RraB from Ruegeria belongs to a family of bacterial inhibitors of ribonuclease E. The site considered here spans a sheet and loops rich in acidic and aromatic residues, together with the neighbouring helices.

The target sequence, which may be one domain of the protein, is: MKSETYTEPSEALIAENAIIFQRFEENGVDLRQKLSFEFTIEFPSKQDAEAFVDQARALMRSIEADHRLGKSDATLFCDEDEESVDVTYSVSAKAEVRLISMIEQTLGNLAADHGGSECFWEFPDPANAELSVNSVEELKR

The starting design, an 89-residue minibinder, is: MSVRRKARRLRRILRDSQGLVFLYQTGPEEEKEGVREELFRRIRESEFYQEHEEELREFLEKFSLGDFLTIRPRSDYEREIERYREAVQ

Modelled complex:
């Protein structure tokens, strides 16, 4: 991997994500606020995941600078009996279709070079935070 | 397994069911119980659940889907919802 330049998203991906955002808005999700977007890719090994993250950081720093975002954060998760590793990049951003699509495309393209799965994204529901995965930690006392 | 790991693995099982997750989170109230039951059925049919059945059954008795689901998009989720609705007629 030679490039530290992030990828312009395809028009097809932008159109798909625009439809998805529209459906969330129609169903009461408030997309006008900053959300904690979590972009996840599964890798076949920890070595592949770490190699991906080492290269992804430069691309994410470029996106952060160009779009005035806070620092994104990468977390690796591996279950005890599995070799596969999830990498999740957490990005606090407004739900701007082009921006989210660009991050998805950029991370997805890089991940493919390292054997990664399709990149998907999600966010905790700000209206139902105590019922989300983030609130499960509050139940673990 | 920790509570966080259980929640994460169950979400991974549902990665191919994002249309039903979307329907559960945002759909008509009258469909929510049926969608909830289908999501639990898919979890229970997974190899991971069957390998850890006792531990995960206790987890699912203690926590609802709302405790660990996130909002997630998925391509073609409308077709998934249509197939589900067709199947439950």
């Amino acid at each position: 991997m030679k490039s530290e330049t992030y990828t312009e998203p395809s028009e097809a991906l932008i159109a798909e994500n625009a439809i998805i955002f529209q459906r969330f808005e129609e169903n009461g999700v408030d997309l006008r606020q900053k959300l904690s977007f979590e972009f996840t890719i599964e890798f076949p090994s920890k070595q592949d995941a770490e190699a991906f993250v080492d290269q992804a950081r430069a691309l994410m720093r470029s996106i952060e600078a160009d779009h005035r975002l806070g620092k994104s954060d990468a977390t690796l998760f591996c279950d005890e009996d599995e070799e596969s590793v999830d990498v999740t990049y957490s990005v606090s951003a407004k739900a701007e279709v082009r921006l989210i699509s660009m991050i998805e495309q950029t991370l997805g393209n890089l991940a493919a070079d390292h054997g990664g799965s399709e990149c998907f994204w999600e966010f905790p529901d700000p209206a139902n935070a105590e019922l989300s995965v983030n609130s499960v930690e509050e139940l673990k006392r | 397994m920790s509570v966080r790991r259980k929640a994460r693995r169950l979400r991974r099982i549902l990665r191919d069911s994002q249309g039903l997750v979307f329907l559960y989170q945002t759909g008509p109230e009258e469909e929510k119980e049926g969608v909830r039951e289908e999501l639990f059925r898919r979890i229970r049919e997974s190899e991971f659940y069957q390998e850890h059945e006792e531990e995960l059954r206790e987890f699912l008795e203690k926590f609802s889907l709302g405790d660990f689901l996130t909002i997630r998009p998925r391509s073609d989720y409308e077709r998934e919802i249509e197939r589900y609705r067709e199947a439950v007629q």

All structures here are computed, and every change in binding is a model's prediction for that mutant, not a measurement. Each mutation is made in the binder and judged against the running best, initially the starting design.

The first mutant has serine in place of Thr26, a second-helix residue that grazes target Asn27. This is predicted to impair binding severely. No reliable placement of the binder emerges, and so faint an original contact does not explain why losing a methyl group matters.

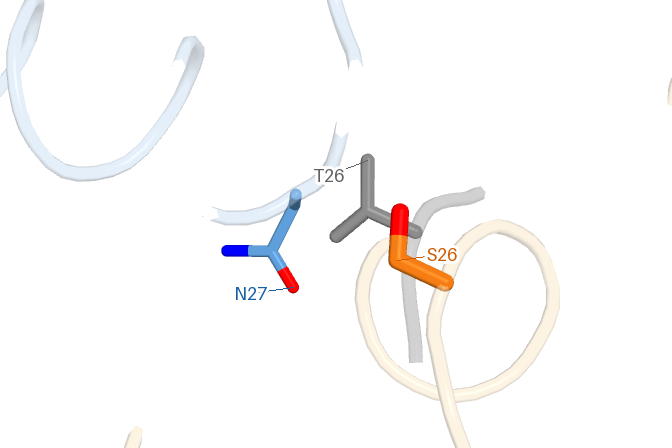
Serine in place of Thr26, with target Asn27; close-ups show the old side chain in gray, the new one in orange and target residues in blue. These views use one predicted model apiece and draw its polar contacts as dashes; a bond that most other predictions lack is treated as absent in the text.

Methionine in place of Ile71 alters a strand residue in light contact with target Phe24 and Glu122. The predicted effect is negative. The binding mode becomes uncertain, perhaps because the strand benefits from a shorter, β-branched side chain.

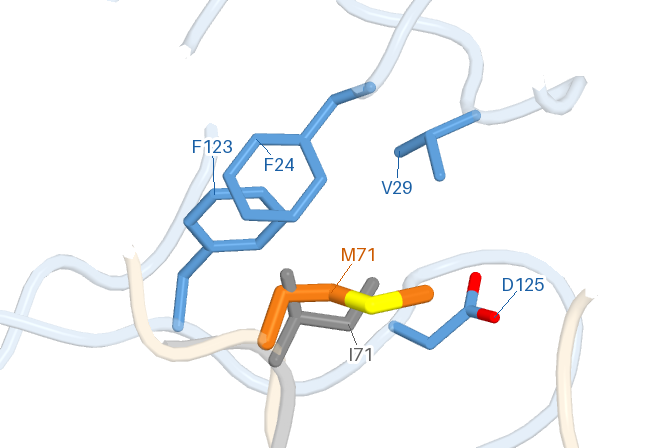
Methionine in place of Ile71, with target Phe24, Val29, Phe123 and Asp125.

Binder Arg15, in a loop, forms salt bridges with target Glu42 and Asp86 and rests against Phe120. Tyrosine in its place is expected to hurt greatly. The model finds no convincing complex, plausibly because a neutral ring cannot supply the charge these carboxylates pair with.

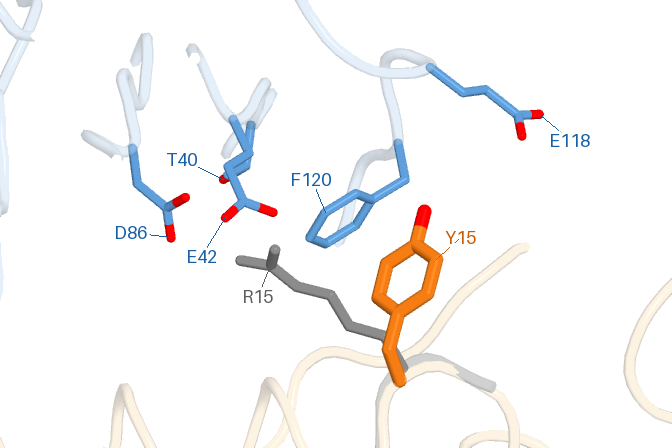
Tyrosine in place of Arg15, laid onto the earlier design's pose, with target Glu42, Asp86 and Phe120.

Leucine in place of Thr70 changes a strand residue lying against target Phe123. It is predicted to improve binding, and the mutant becomes the running best. Leu70 contacts target Phe24, Val29, Phe123 and Asp125, and makes a main-chain hydrogen bond with Phe123. The larger nonpolar side chain probably fills this hydrophobic patch better, seating the strand against the target's sheet.

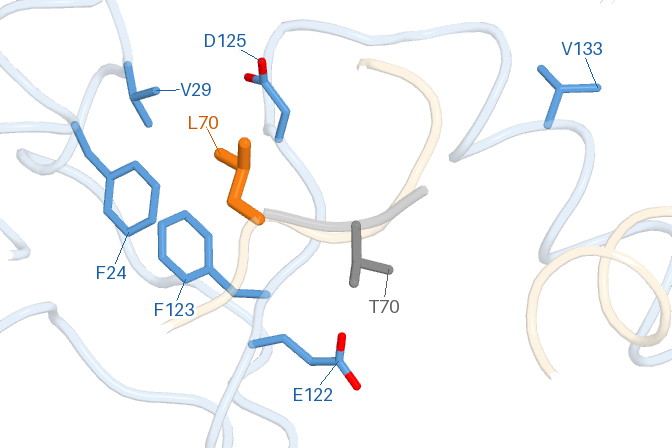
Leucine in place of Thr70, with target Phe24, Val29, Phe123 and Asp125.

On the same strand, Arg72 pairs with target Glu16 and Glu104, hydrogen-bonds to Asn17, lies against Ile20 and Trp121, and bonds to the Trp121 backbone through its own. Phenylalanine in its place is predicted to destabilize the complex greatly. The docking is unreliable, likely because a phenyl ring offers neither charge nor hydrogen-bond donors.

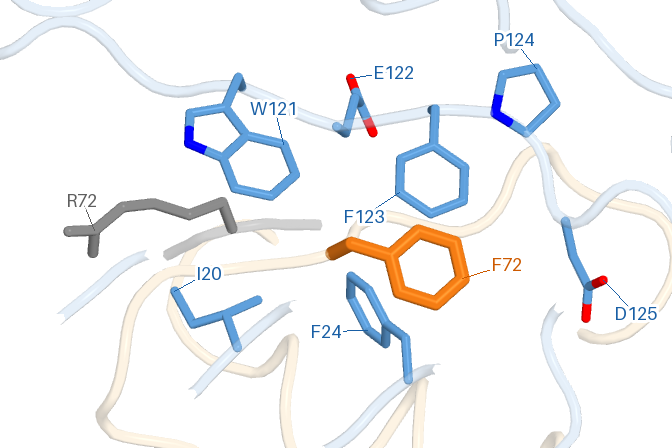
Phenylalanine in place of Arg72, with target Ile20, Phe24 and Trp121.

Phenylalanine in place of Leu69 enlarges a strand residue resting on target Glu122, Phe123 and Pro124. Predicted binding is essentially unchanged, and Leu69 stays. The ring touches the same residues, apparently adding little, while binder Arg11 gains contact with target Glu38 and Glu122.

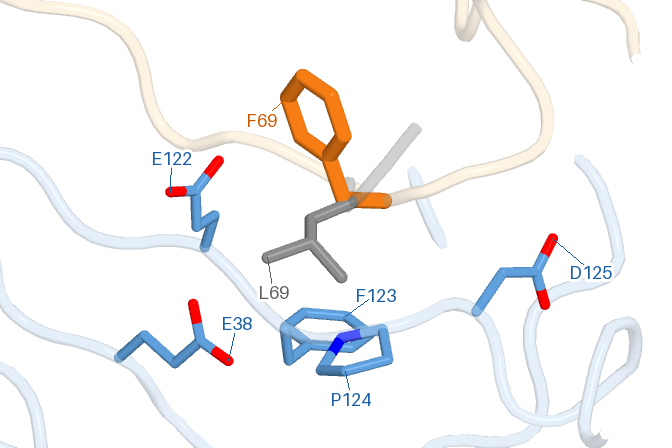
Phenylalanine in place of Leu69, with target Glu122, Phe123 and Pro124.

In the first helix, histidine goes in place of Val3, which only brushes target Asn134. The mutation is expected to reduce affinity. His3 finds no lasting partner, and binder Leu69 and Thr26 lose contacts, suggesting an indirect effect on how the binder sits.

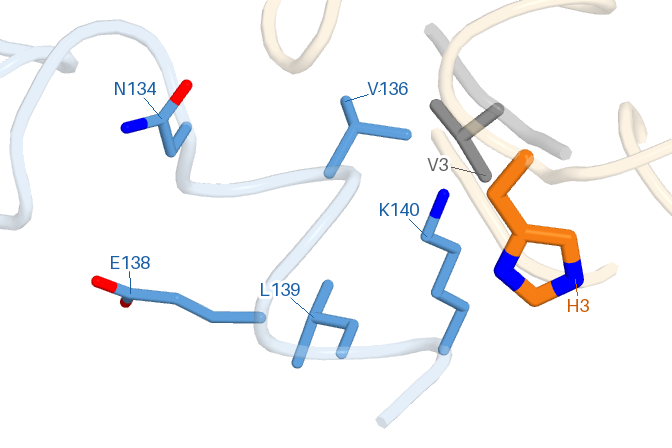
Histidine in place of Val3, with target Asn134, Val136 and Leu139.

Further along that helix, Arg12 forms salt bridges with target Glu42, Asp79, Glu82 and Asp86, touches Phe77 and hydrogen-bonds to Ser84. With histidine in its place, the predicted effect is strongly negative. His12 keeps Phe77 and hydrogen-bonds to Asp79 and Asp86, but forms no salt bridges, and binder Arg15 loses its original ones. A shorter, mostly neutral side chain seems inadequate for this acidic cluster.

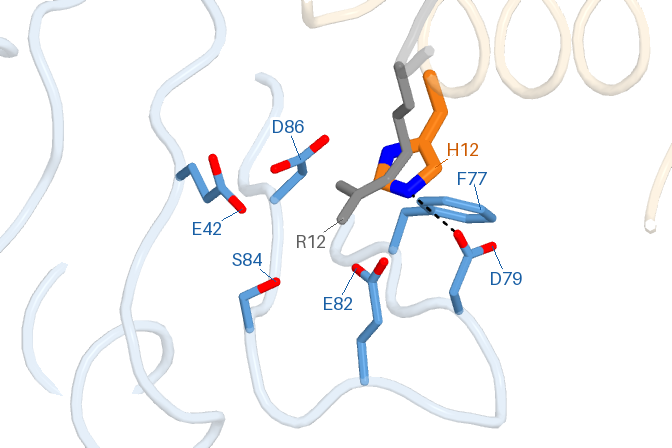
Histidine in place of Arg12, with target Glu42, Asp79, Glu82 and Asp86.

Valine in place of Leu69 shortens the side chain over target Glu122, Phe123 and Pro124. It is expected to make little difference and is not retained. Val69 only skims these residues and Asp125, so close packing here appears dispensable.

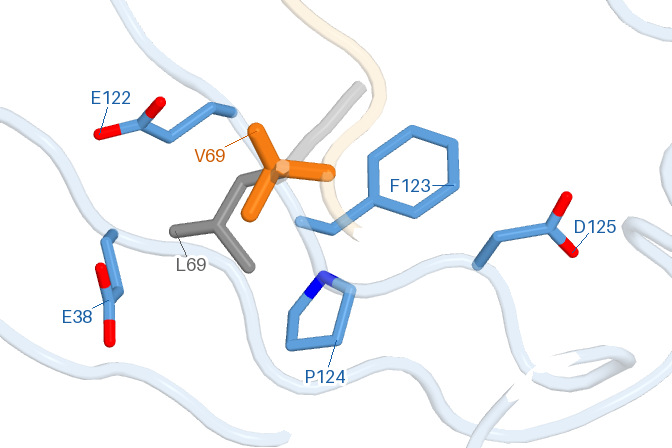
Valine in place of Leu69, with target Glu122, Phe123 and Pro124.

Lysine in place of Arg8 retains the charge of a first-helix residue that lies against target Phe77 and hydrogen-bonds to Thr88. This is expected to hurt. Lys8 keeps the Thr88 bond and pairs with target Glu38 but leaves Phe77, whose ring may prefer arginine's flat guanidinium group.

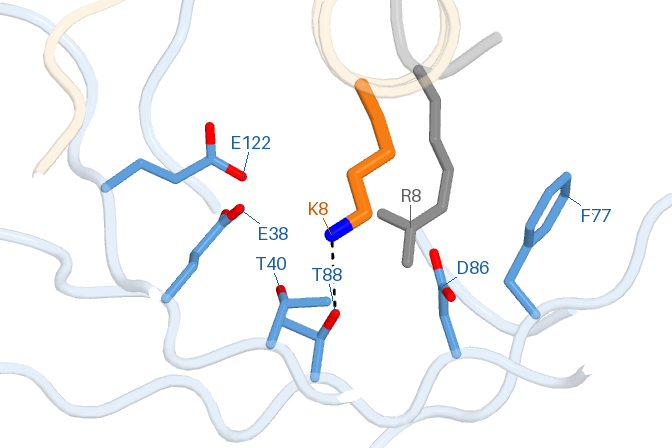
Lysine in place of Arg8, with target Glu38, Phe77 and Thr88.

Binder Arg9 touches target Phe77 and forms a salt bridge with Asp79. Asparagine in its place is predicted to impair binding markedly. Asn9 hardly reaches Asp79, the binder moves, and its Arg15 separates from target Glu42 and Asp86. Arginine's length and charge probably help hold the helix in position.

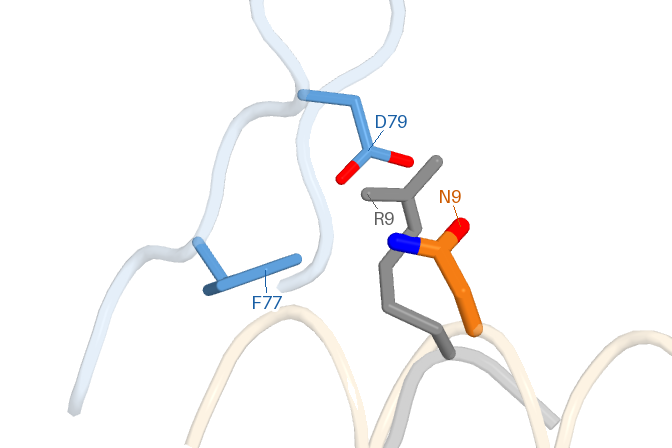
Asparagine in place of Arg9, with target Phe77 and Asp79.

Tyrosine in place of Ile71 puts a ring where the running best contacts target Phe120 and Glu122. A large negative effect is predicted. The binder repositions, and Tyr71 takes up target Phe24, Val29, Phe123 and Asp125, previously the partners of Leu70. The bulky ring seems to pull the strand out of register.

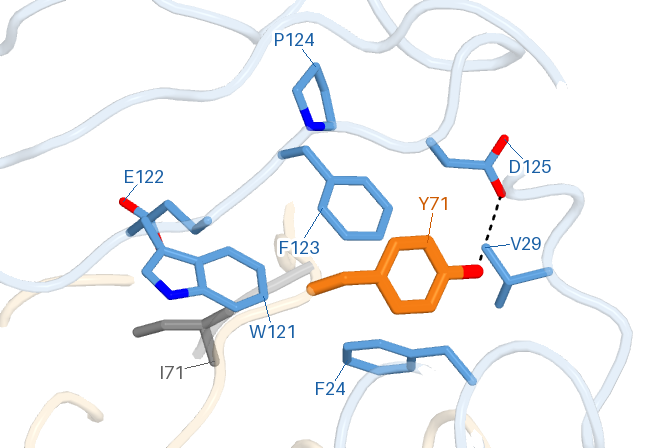
Tyrosine in place of Ile71, with target Phe24, Val29, Phe123 and Asp125.

Isoleucine in place of Arg72 changes the partner of target Glu16, Asn17 and Glu104. It is expected to reduce affinity sharply. In a displaced binder, Ile72 only grazes target Phe24 and Glu122; like phenylalanine, it presumably cannot replace the polar network.

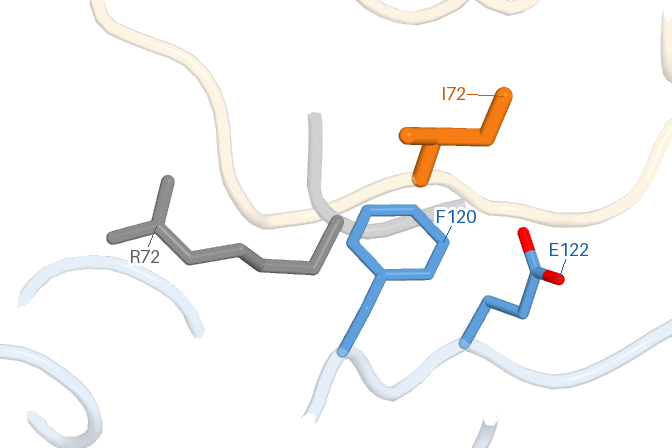
Isoleucine in place of Arg72, with the old binder laid onto the new pose and target Phe120 and Glu122 drawn.

Threonine in place of Arg72 offers a small polar group to those same target partners. It is predicted to destabilize the complex severely. The binder again moves, leaving Thr72 in marginal contact with target Phe24 and Glu122. Polarity without reach and charge appears insufficient.

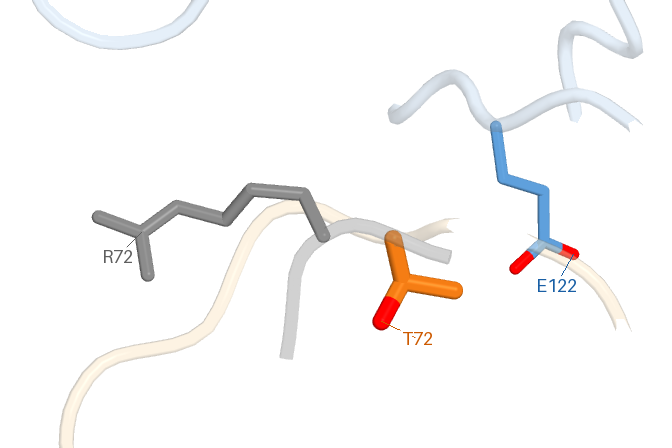
Threonine in place of Arg72, with the old binder laid onto the new pose and target Glu122 drawn.

Valine in place of Ile71 trims the side chain against target Phe120 and Glu122. The mutation is expected to help and joins Leu70 in the running best. Val71 keeps only Glu122, while binder Val3 gains target Val136. Given the methionine and tyrosine results, a compact β-branched residue may let the strand settle best.

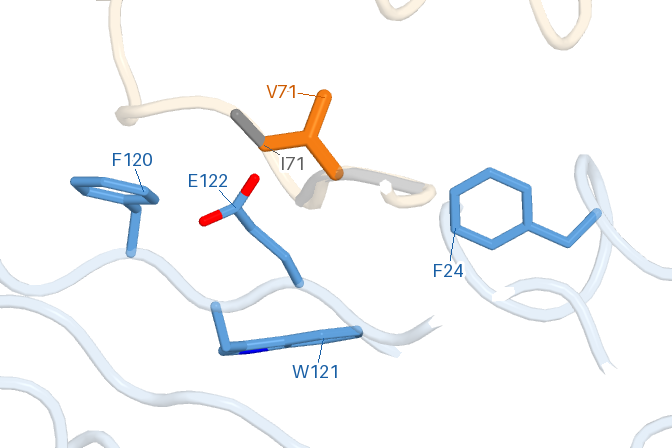
Valine in place of Ile71, with target Phe120 and Glu122.

Glutamate in place of Arg5 reverses the charge of a first-helix residue with no consistent target contact. This is expected to enhance affinity and is carried forward. Glu5 lies near target Asp79, a like charge, so its own contacts do not explain the gain. The benefit may come through binder Arg9, which now pairs with target Asp81, and Arg12, which settles against Glu82.

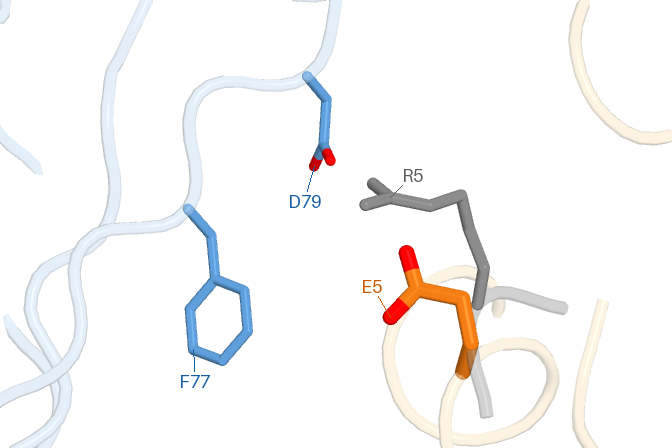
Glutamate in place of Arg5, with target Phe77 and Asp79.

Histidine in place of Arg11 alters a first-helix residue that forms a salt bridge with target Glu122. It is predicted to impair binding. His11 scarcely reaches Glu122, and binder Arg8 and Arg9 lose their bridges to target Asp79 and Asp81, respectively. Lost length and charge are the likely cause.

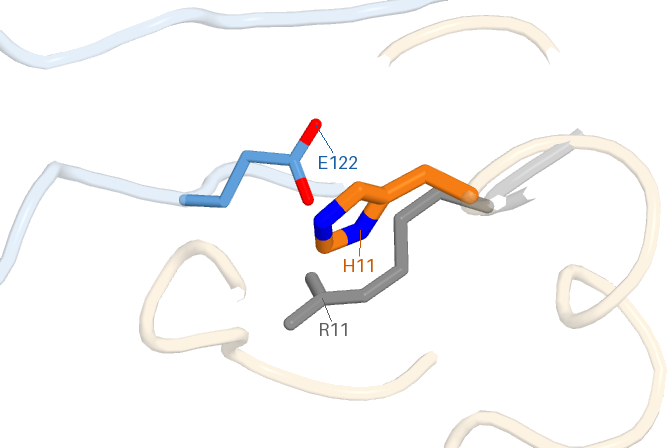
Histidine in place of Arg11, with target Glu122.

Binder Gln18, in the second helix, rests against target Phe120. Glutamate in its place is expected to hurt substantially. Glu18 nearly loses that contact, and binder Arg74 and Ser75 release target Phe120 and Glu118, respectively. A carboxylate is probably unwelcome beside an aromatic ring on an already acidic surface.

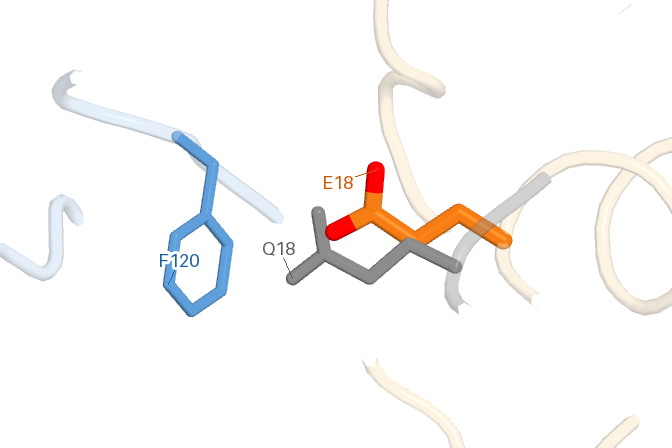
Glutamate in place of Gln18, with target Phe120.

Glycine in place of Arg12 removes a side chain that now engages target Asp79, Glu82, Ser84 and Asp86. The predicted effect is negative. Gly12 makes no persistent contact and the binder sits differently, suggesting, as histidine does, that the acidic cluster needs a long cation.

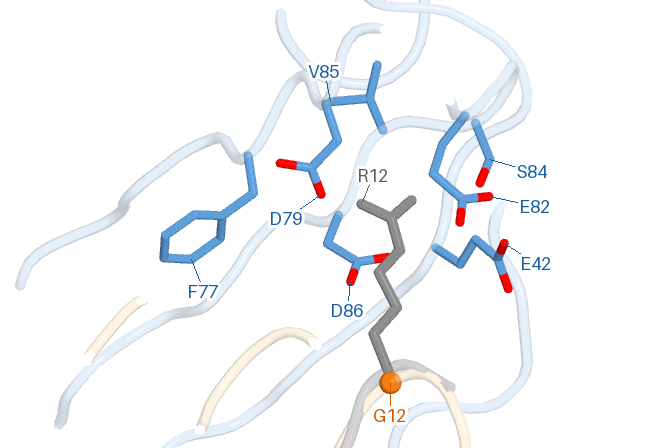
Glycine in place of Arg12, with target Asp79, Glu82, Ser84 and Asp86.

The best design overall carries glutamate in place of Arg5, leucine in place of Thr70 and valine in place of Ile71. Its interface is modelled with confidence, and it is predicted to bind far better than the starting design.

Its sequence is: MSVREKARRLRRILRDSQGLVFLYQTGPEEEKEGVREELFRRIRESEFYQEHEEELREFLEKFSLGDFLLVRPRSDYEREIERYREAVQ

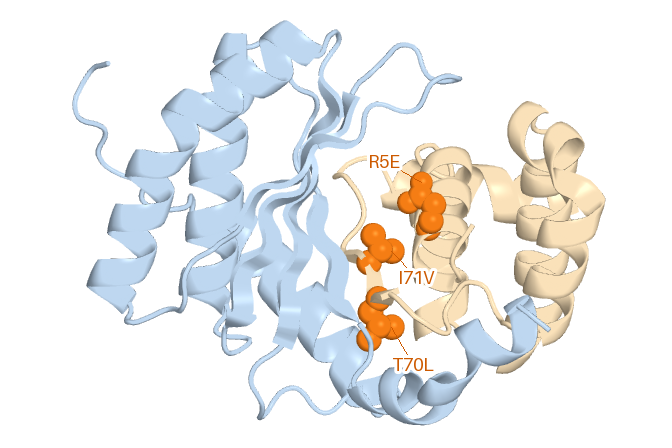
The final complex, with the target in pale blue, the binder in pale orange and the side chains that differ from the start as orange spheres.

The predictions favor a binder that meets this target's carboxylates with arginines and pairs a strand with its sheet. Arginines at binder positions 8, 9, 11, 12 and 15 serve target Glu42, Asp79, Asp81, Asp86 and Glu122, and even lysine falls short at position 8. Binder Arg72 anchors the strand at target Glu16, Asn17, Glu104 and Trp121. Positive charge is not favored everywhere, since glutamate does better at position 5, where arginine has no partner.

On the binder's strand, the predictions favor leucine at position 70, against target Phe24, Val29 and Phe123, and compact valine at 71, while 69 accepts smaller or larger hydrophobic residues. They also favor keeping Val3, Thr26 and a neutral Gln18. The changes they disfavor are shortening or neutralizing the engaged arginines, placing a long or bulky residue at 71, and introducing negative charge at 18, beside target Phe120.